Nanobody variants against a Hydrogenophaga TonB family protein

The target is a TonB family protein from Hydrogenophaga, possibly a single domain of it: MKAITVVAPDYPKWISKVHSGSVLIRFTINPLGLVTGVTPRPDDNPELVRLMTEALETWRFEPPLRDGKPTSVRMNLPFRFAVQ

The starting nanobody, numbered sequentially along its chain: QVQLQESGGGLVQAGGSLRLSCAASGNTSRIYRMGWYRQAPGKEREFVAGITSGGSIRYADSVKGRFTISRDNAKNTVYLQMNSLKPEDTAVYYCAVTHRYRGGVEFPLTYWGQGTQVTVSS

Predicted complex (target, then binder):
């Protein structure tokens, strides 16, 4: 599985001084390589969730394969936002 | 581009041990964190352990105390020593690398290996 388009969240220094840490986000890479079903945890920082979700929704992947055929891959991954 | 090759998976009895290796090749100069993730059938891919180029280590709670991650920066290789294996550790284990971009956000999805199967029988 390989990313085609990965765009960083817009995370400027002034936001990083107030909002930082990890968020855990569920999402699916569908058979077309598109990100769908972006679902954060309810207790994670809502500003970081918003920034990460906006970026994730623009991402593109090579269609994930199972036995040579396009499939979906479910993810539950941490994203770390560090103070700058 | 970065290529990742995992090795060391297999079938083992509960309580046993395995050691996974992942070698990175290609354009490796921007690699910050190397890590292990796993995915069992019908489940989501989840974080297991990670180590930065500076030696900072994190573990998922479910493996802490049982798994040990280490890294050889000269060889761009990461290792996962898995002890006291349980049937719930059964999964395909993936190596992945993370870059730290300007703006302080890590992206663990950029480069992934093909995975190595670990099966722990009861």
């Amino acid at each position: 599985m390989k990313a085609i388009t990965v765009v960083a969240p817009d995370y400027p220094k002034w936001i990083s001084k107030v909002h930082s840490g990890s968020v855990l986000i569920r999402f699916t890479i569908n058979p077309l390589g598109l990100v769908t079903g972006v679902t954060p945890r309810p207790d994670d920082n809502p500003e970081l969730v918003r920034l990460m979700t906006e970026a994730l929704e623009t991402w593109r992947f090579e269609p994930p394969l199972r036995d040579g055929k396009p499939t979906s891959v479910r993810m539950n991954l941490p994203f770390r936002f560090a103070v700058q | 581009q970065v290529q990742l090759q995992e090795s060391g998976g297999g079938l083992v009895q509960a309580g046993g041990s395995l050691r996974l290796s992942c070698a990175a090749s290609g354009n490796t100069s921007r690699i910050y964190r190397m890590g292990w993730y796993r995915q069992a059938p019908g489940k989501e891919r989840e974080f297991v352990a990670g180590i930065t180029s500076g030696g900072s280590i994190r573990y998922a709670d479910s493996v802490k105390g049982r798994f040990t991650i280490s890294r050889d920066n000269a060889k761009n290789t990461v290792y996962l020593q898995m002890n006291s294996l349980k049937p719930e550790d059964t999964a395909v284990y993936y190596c992945a690398v993370t870059h730290r971009y300007r703006g302080g956000v890590e992206f663990p999805l950029t480069y992934w290996g093909q995975g190595t199967q670990v099966t722990v029988s009861s």

All structures and binding effects here are model predictions, not experimental findings.

1. We begin with R102N and E106Q in the binder's CDR3. R102 has no steady contact, while E106 lies against target R80 and pairs with it backbone to backbone. Applied to the starting design, our first parent, the pair is predicted to disfavor binding strongly. No reliable pose emerges. Losing an acid beside an arginine may matter, but we cannot separate the substitutions.

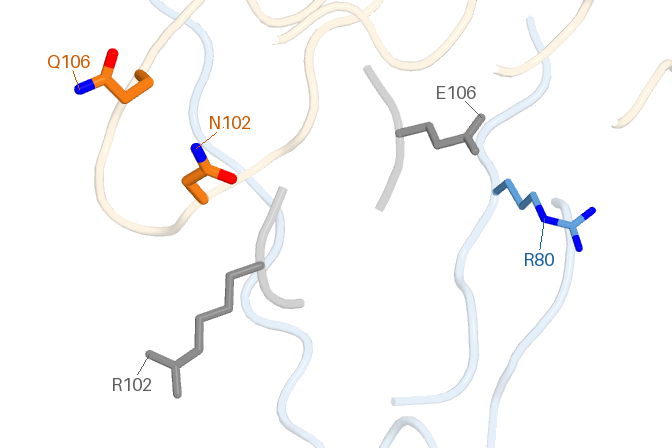
E106Q and R102N on the parent's pose near target R80, with old side chains gray, new ones orange and target residues blue. Dashes in these pictures mark polar contacts in a single prediction; the text goes by what most predictions agree on, which may be fewer bonds.

2. Next come G103L and E106D. The G103 backbone hydrogen-bonds to target Q84, and E106 sits at R80. What the pair does to predicted binding is weaken it greatly, leaving the pose uncertain. Aspartate keeps the charge but shortens the reach, and leucine restricts a flexible backbone. Either could be responsible.

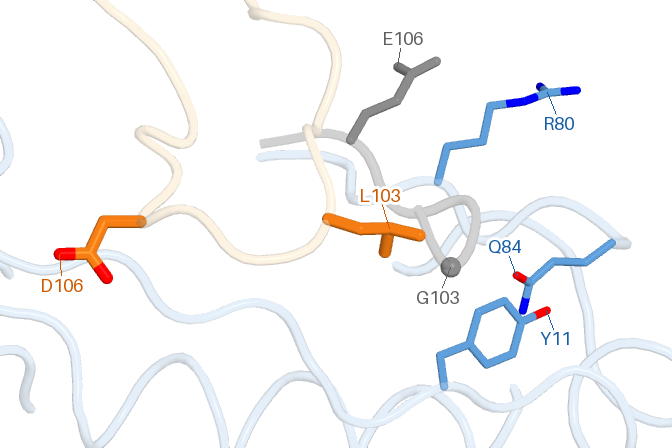
G103L and E106D on the parent's pose, with target Y11, R80 and Q84.

3. V105L enlarges a CDR3 side chain nestled among target P9, Y11 and F81. With it installed, the nanobody is expected to prove a far inferior binder, and it has no dependable placement. Leucine is still hydrophobic, so the site probably selects for shape too.

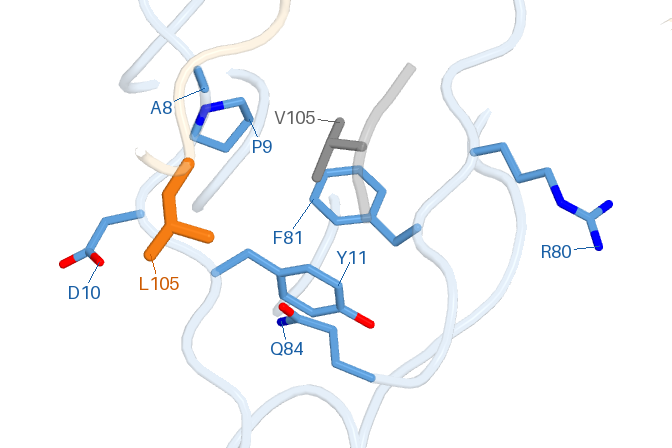
V105L on the parent's pose, near target P9, Y11 and F81.

4. Now take E106S alone, at the residue lying along target R80. Under this substitution, the modelled interface becomes much weaker, and the pose is unresolved. Serine can make the same backbone hydrogen bonds, so the glutamate side chain seems to matter, plausibly through both length and charge.

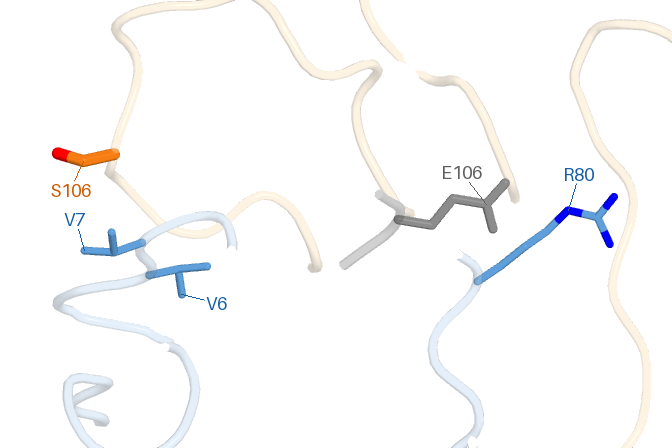
E106S on the parent's pose, with target V6, V7 and R80.

5. V105T returns to the valine against target P9, Y11 and F81. Predicted binding after this substitution is far worse than the parent's, with no convincing pose. Threonine keeps valine's shape but trades a methyl for a hydroxyl, which suggests that the site needs a nonpolar surface as well as a fit.

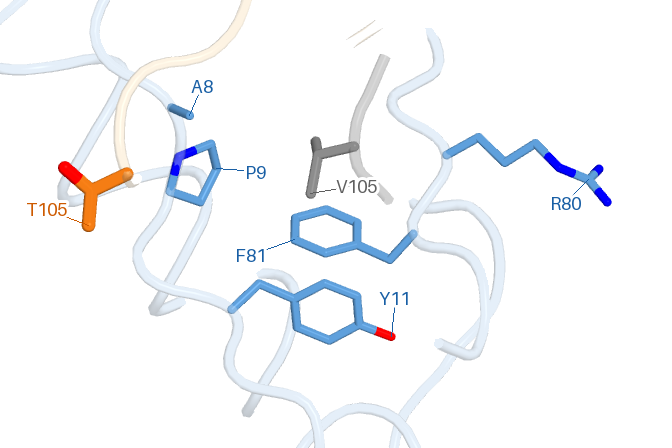
V105T on the parent's pose, near target P9, Y11 and F81.

6. R100G and T110P change CDR3 residues that only graze the target, at A82 and A3 respectively. Applied to the parent, they favor binding in the prediction, and this variant becomes the new parent. G100 has no steady contact, and P110 brushes A3 and V6. Binder Y101 now rests on R80 and A82, while L109 leaves F27 and L77. The loop seems to resettle, though neither substitution can claim the credit alone.

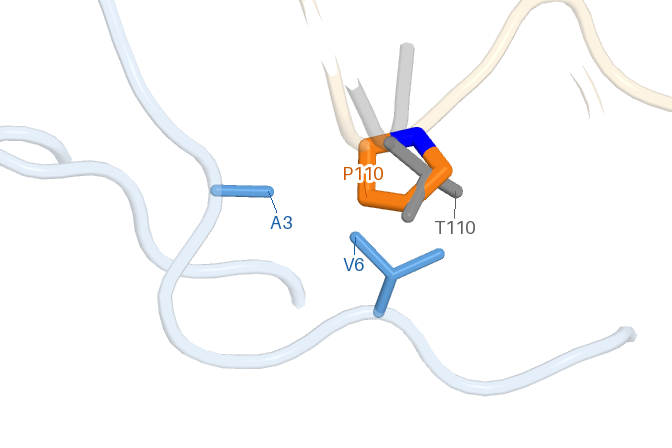
T110P beside target A3 and V6.

7. R102E reverses the charge of a residue that now lightly touches target V6 and A8. What it does to computed binding is weaken it, so we keep the parent. E102 settles against A8, but framework Q39 loses its hydrogen bond to the target's R74 backbone, and Y101 leaves R80. A small shift of the whole binder may be the cost.

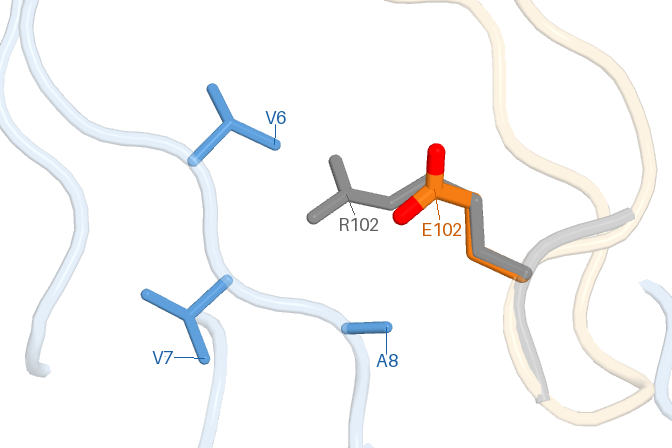
R102E with target V6, V7 and A8.

8. Consider Y101I with R102G. The tyrosine lies on target R80 and A82, and the arginine skims V6 and A8. With both installed, the variant is predicted to be a much poorer binder, and it cannot be placed reliably. Removing an aromatic ring while loosening the neighboring backbone may unsettle the loop.

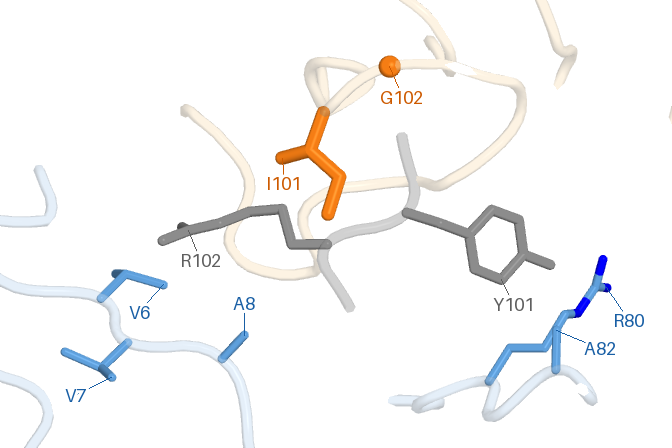
Y101I and R102G on the parent's pose, near target V6, A8, R80 and A82.

9. Here R102E is joined by F107D. R102 is at the margin by target V6 and A8, whereas F107 contacts V6, A8, W59 and F79. Under the pair, the predicted interface becomes far weaker, and the pose is lost. R102E alone costs less and keeps a pose, so F107D probably adds the damage by putting a charge on a hydrophobic patch.

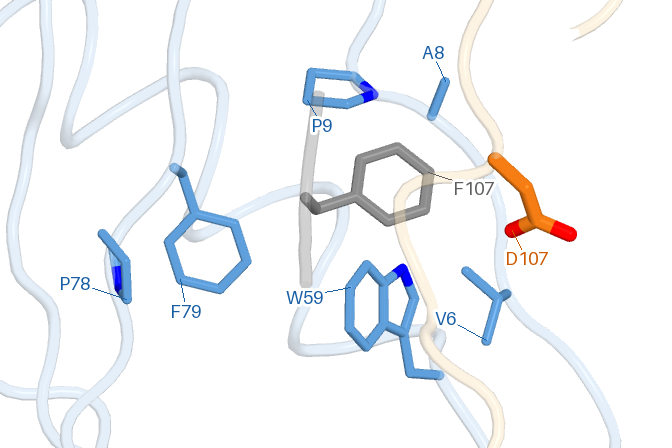
F107D on the parent's pose, near target V6, A8, W59 and F79.

10. We turn to R102Y and G104M. R102 grazes target V6 and A8, and G104 pairs with the A82 backbone. Modelled binding after these substitutions is far worse than the parent's, and the geometry is uncertain. A side chain at 104 may crowd that close backbone approach, although the tyrosine could also contribute.

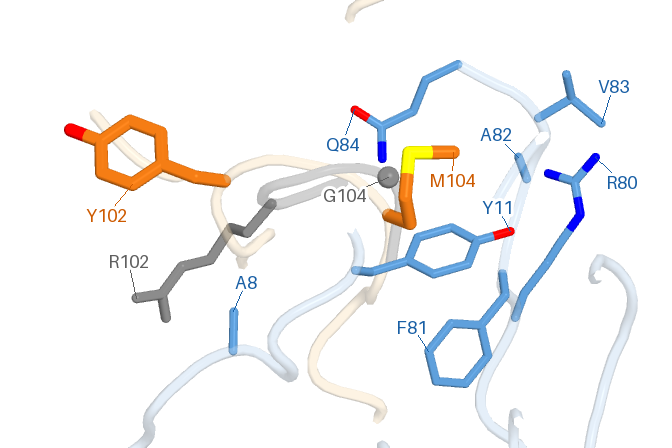
G104M and R102Y, near target A8, Y11, A82 and Q84.

11. R33E and G104W come together. R33, in CDR1, sits near the like charge of target R80, and G104 hydrogen-bonds to A82. Applied to the parent, they are predicted to disfavor binding heavily, and no trustworthy pose remains. The charge reversal should ease repulsion, so suspicion falls on the bulk at 104, though that is not tested alone.

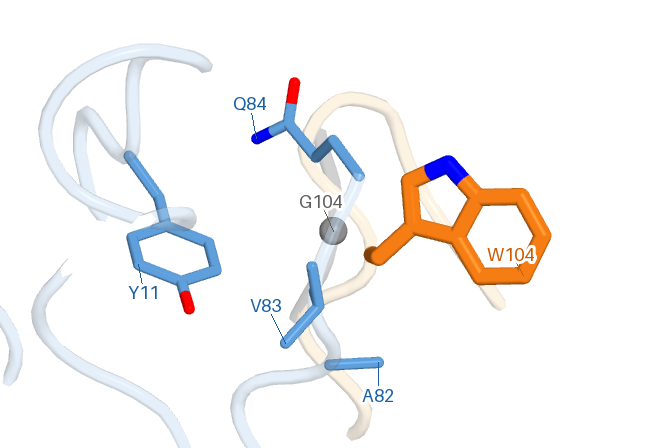
G104W with target Y11, A82, V83 and Q84.

12. V105Y puts an aromatic ring where valine meets target P9, Y11 and F81. What it does to expected binding is weaken it sharply, with no settled pose. Leucine, threonine and tyrosine together point to a snug site suited to a small, branched, nonpolar residue.

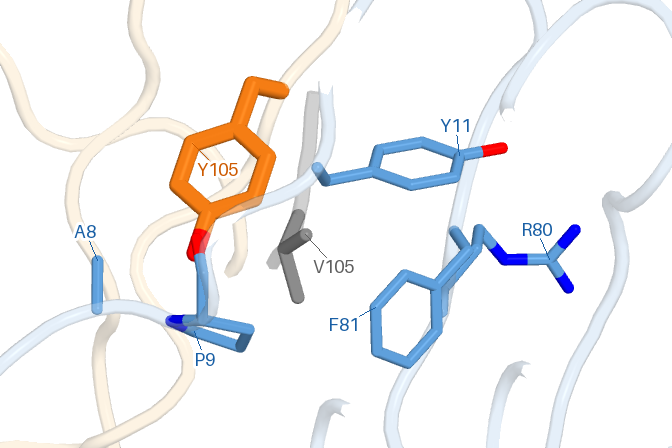
V105Y near target P9, Y11 and F81.

13. Now we have R33K and Y101P. R33 is close to target R80, and Y101 covers R80 and A82. With these installed, the nanobody is predicted to be an inferior binder. Neither new residue holds a steady contact. Proline removes the ring and constrains the loop, which may outweigh any relief from repulsion, but the effects are entangled.

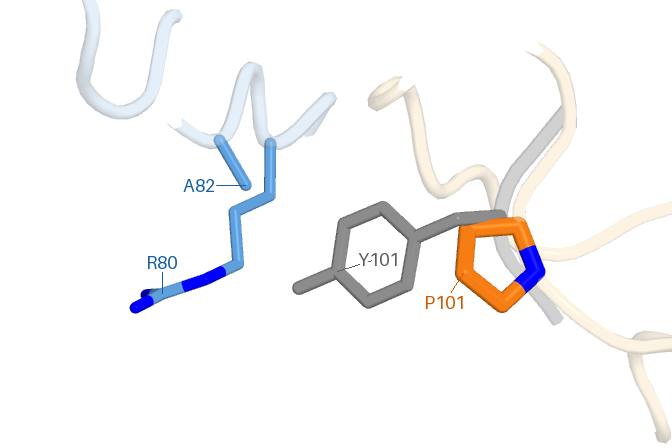
Y101P with target R80 and A82.

14. L109G removes a CDR3 side chain that has no steady target contact in this parent. Under it, the computed interface becomes stronger, and we carry it forward. G109 makes no steady contact either. Binder R33 is no longer close to R80, and Y101 leaves R80 and A82. Less repulsion or a freer loop might help, but the contacts do not clearly explain the gain.

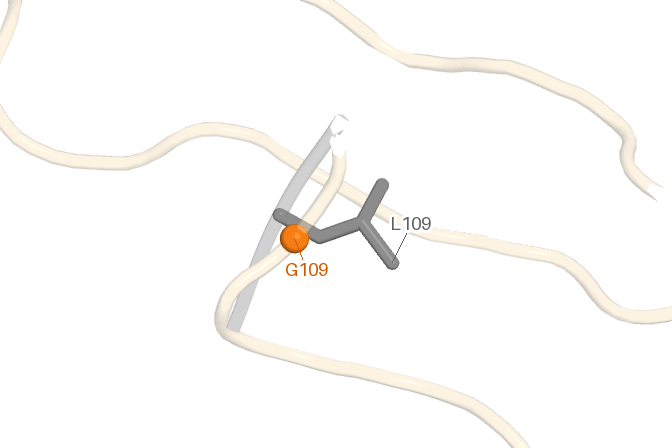
L109G, with no target residue close enough to be drawn.

15. H99V and P110H act near the ends of CDR3. H99 has no steady contact, and P110 rests on target V6. Predicted binding after the pair is better than the parent's, so this variant takes its place. V99 stays off the target. H110 keeps the V6 contact, hydrogen-bonds to that residue's backbone and pairs with the A3 backbone. Binder Q1 gains a hydrogen bond to K2, and W112 pairs with the M1 backbone while leaving L77. Unlike proline, histidine has a backbone NH, which may help the binder lie along the target's N-terminus. A contribution from V99 remains possible.

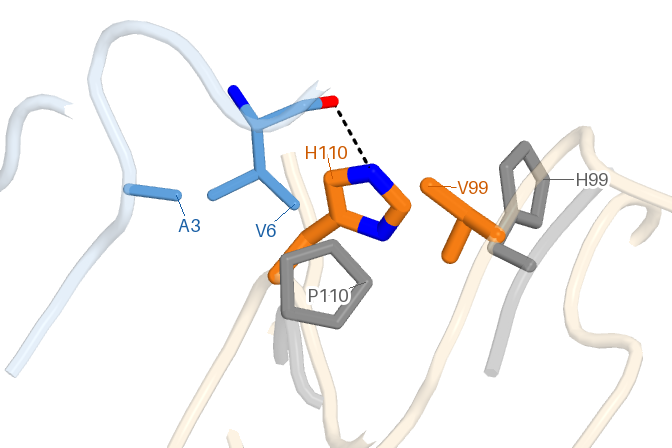
P110H and H99V, with target A3 and V6.

16. Take Y101F and Y111S, at CDR3 tyrosines that now touch target A8 and K2 respectively. Applied to the parent, they disfavor binding in the model and are not kept. Neither replacement has a steady contact, though binder W112 regains L77. Losing the ring against K2 or the hydroxyl at 101 could account for the decline.

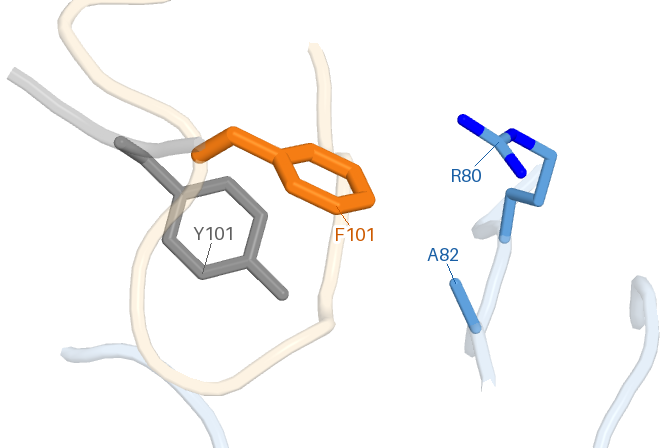
Y101F, with the parent laid onto the new pose, near target R80 and A82.

The best design overall is variant 15, which carries H99V, R100G, L109G and T110H. It has a confidently modelled interface and is predicted to bind far better than the start: QVQLQESGGGLVQAGGSLRLSCAASGNTSRIYRMGWYRQAPGKEREFVAGITSGGSIRYADSVKGRFTISRDNAKNTVYLQMNSLKPEDTAVYYCAVTVGYRGGVEFPGHYWGQGTQVTVSS

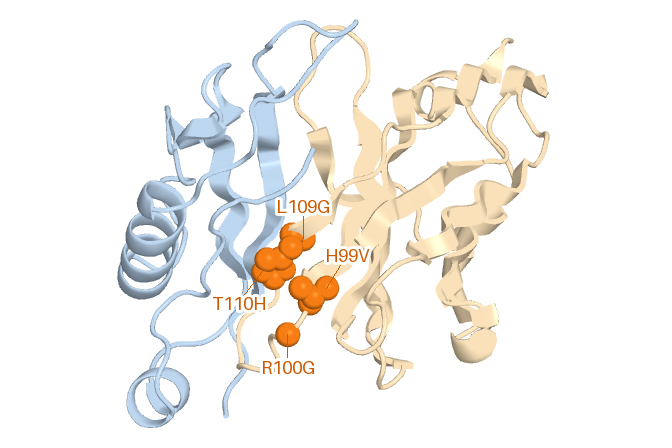
The final complex, with the target pale blue, the binder pale orange and the side chains that differ from the start as orange spheres.

So what does this target want? The predictions favor a CDR3 that follows its backbone and covers its hydrophobic surface. That means glycine at 104 against target A82, valine at 105 among P9, Y11 and F81, and a long acidic side chain at 106 beside R80. It also means an aromatic residue at 107 over V6, A8, W59 and F79, with binder P108 against W59, L77 and F79. The evidence is most direct at 105 and 106.

The framework supplies another part of the modelled interface, although it is never varied. Binder Q39, G42, E44 and R45 engage the target's R74 to N76 stretch, with E44 forming salt bridges to R26 and R74. Binder Y37 and F47 cover L77 and P78.

The predicted gains come from the flanks of CDR3. The favored combination has valine at 99, glycines at 100 and 109, and a residue at 110 that can hydrogen-bond along the target's N-terminus, with the tyrosines at 101 and 111 retained. The predictions argue against a larger or polar residue at 105, a short one at 106 and an acid at 102, and, less directly, against bulk at 104 or charge at 107.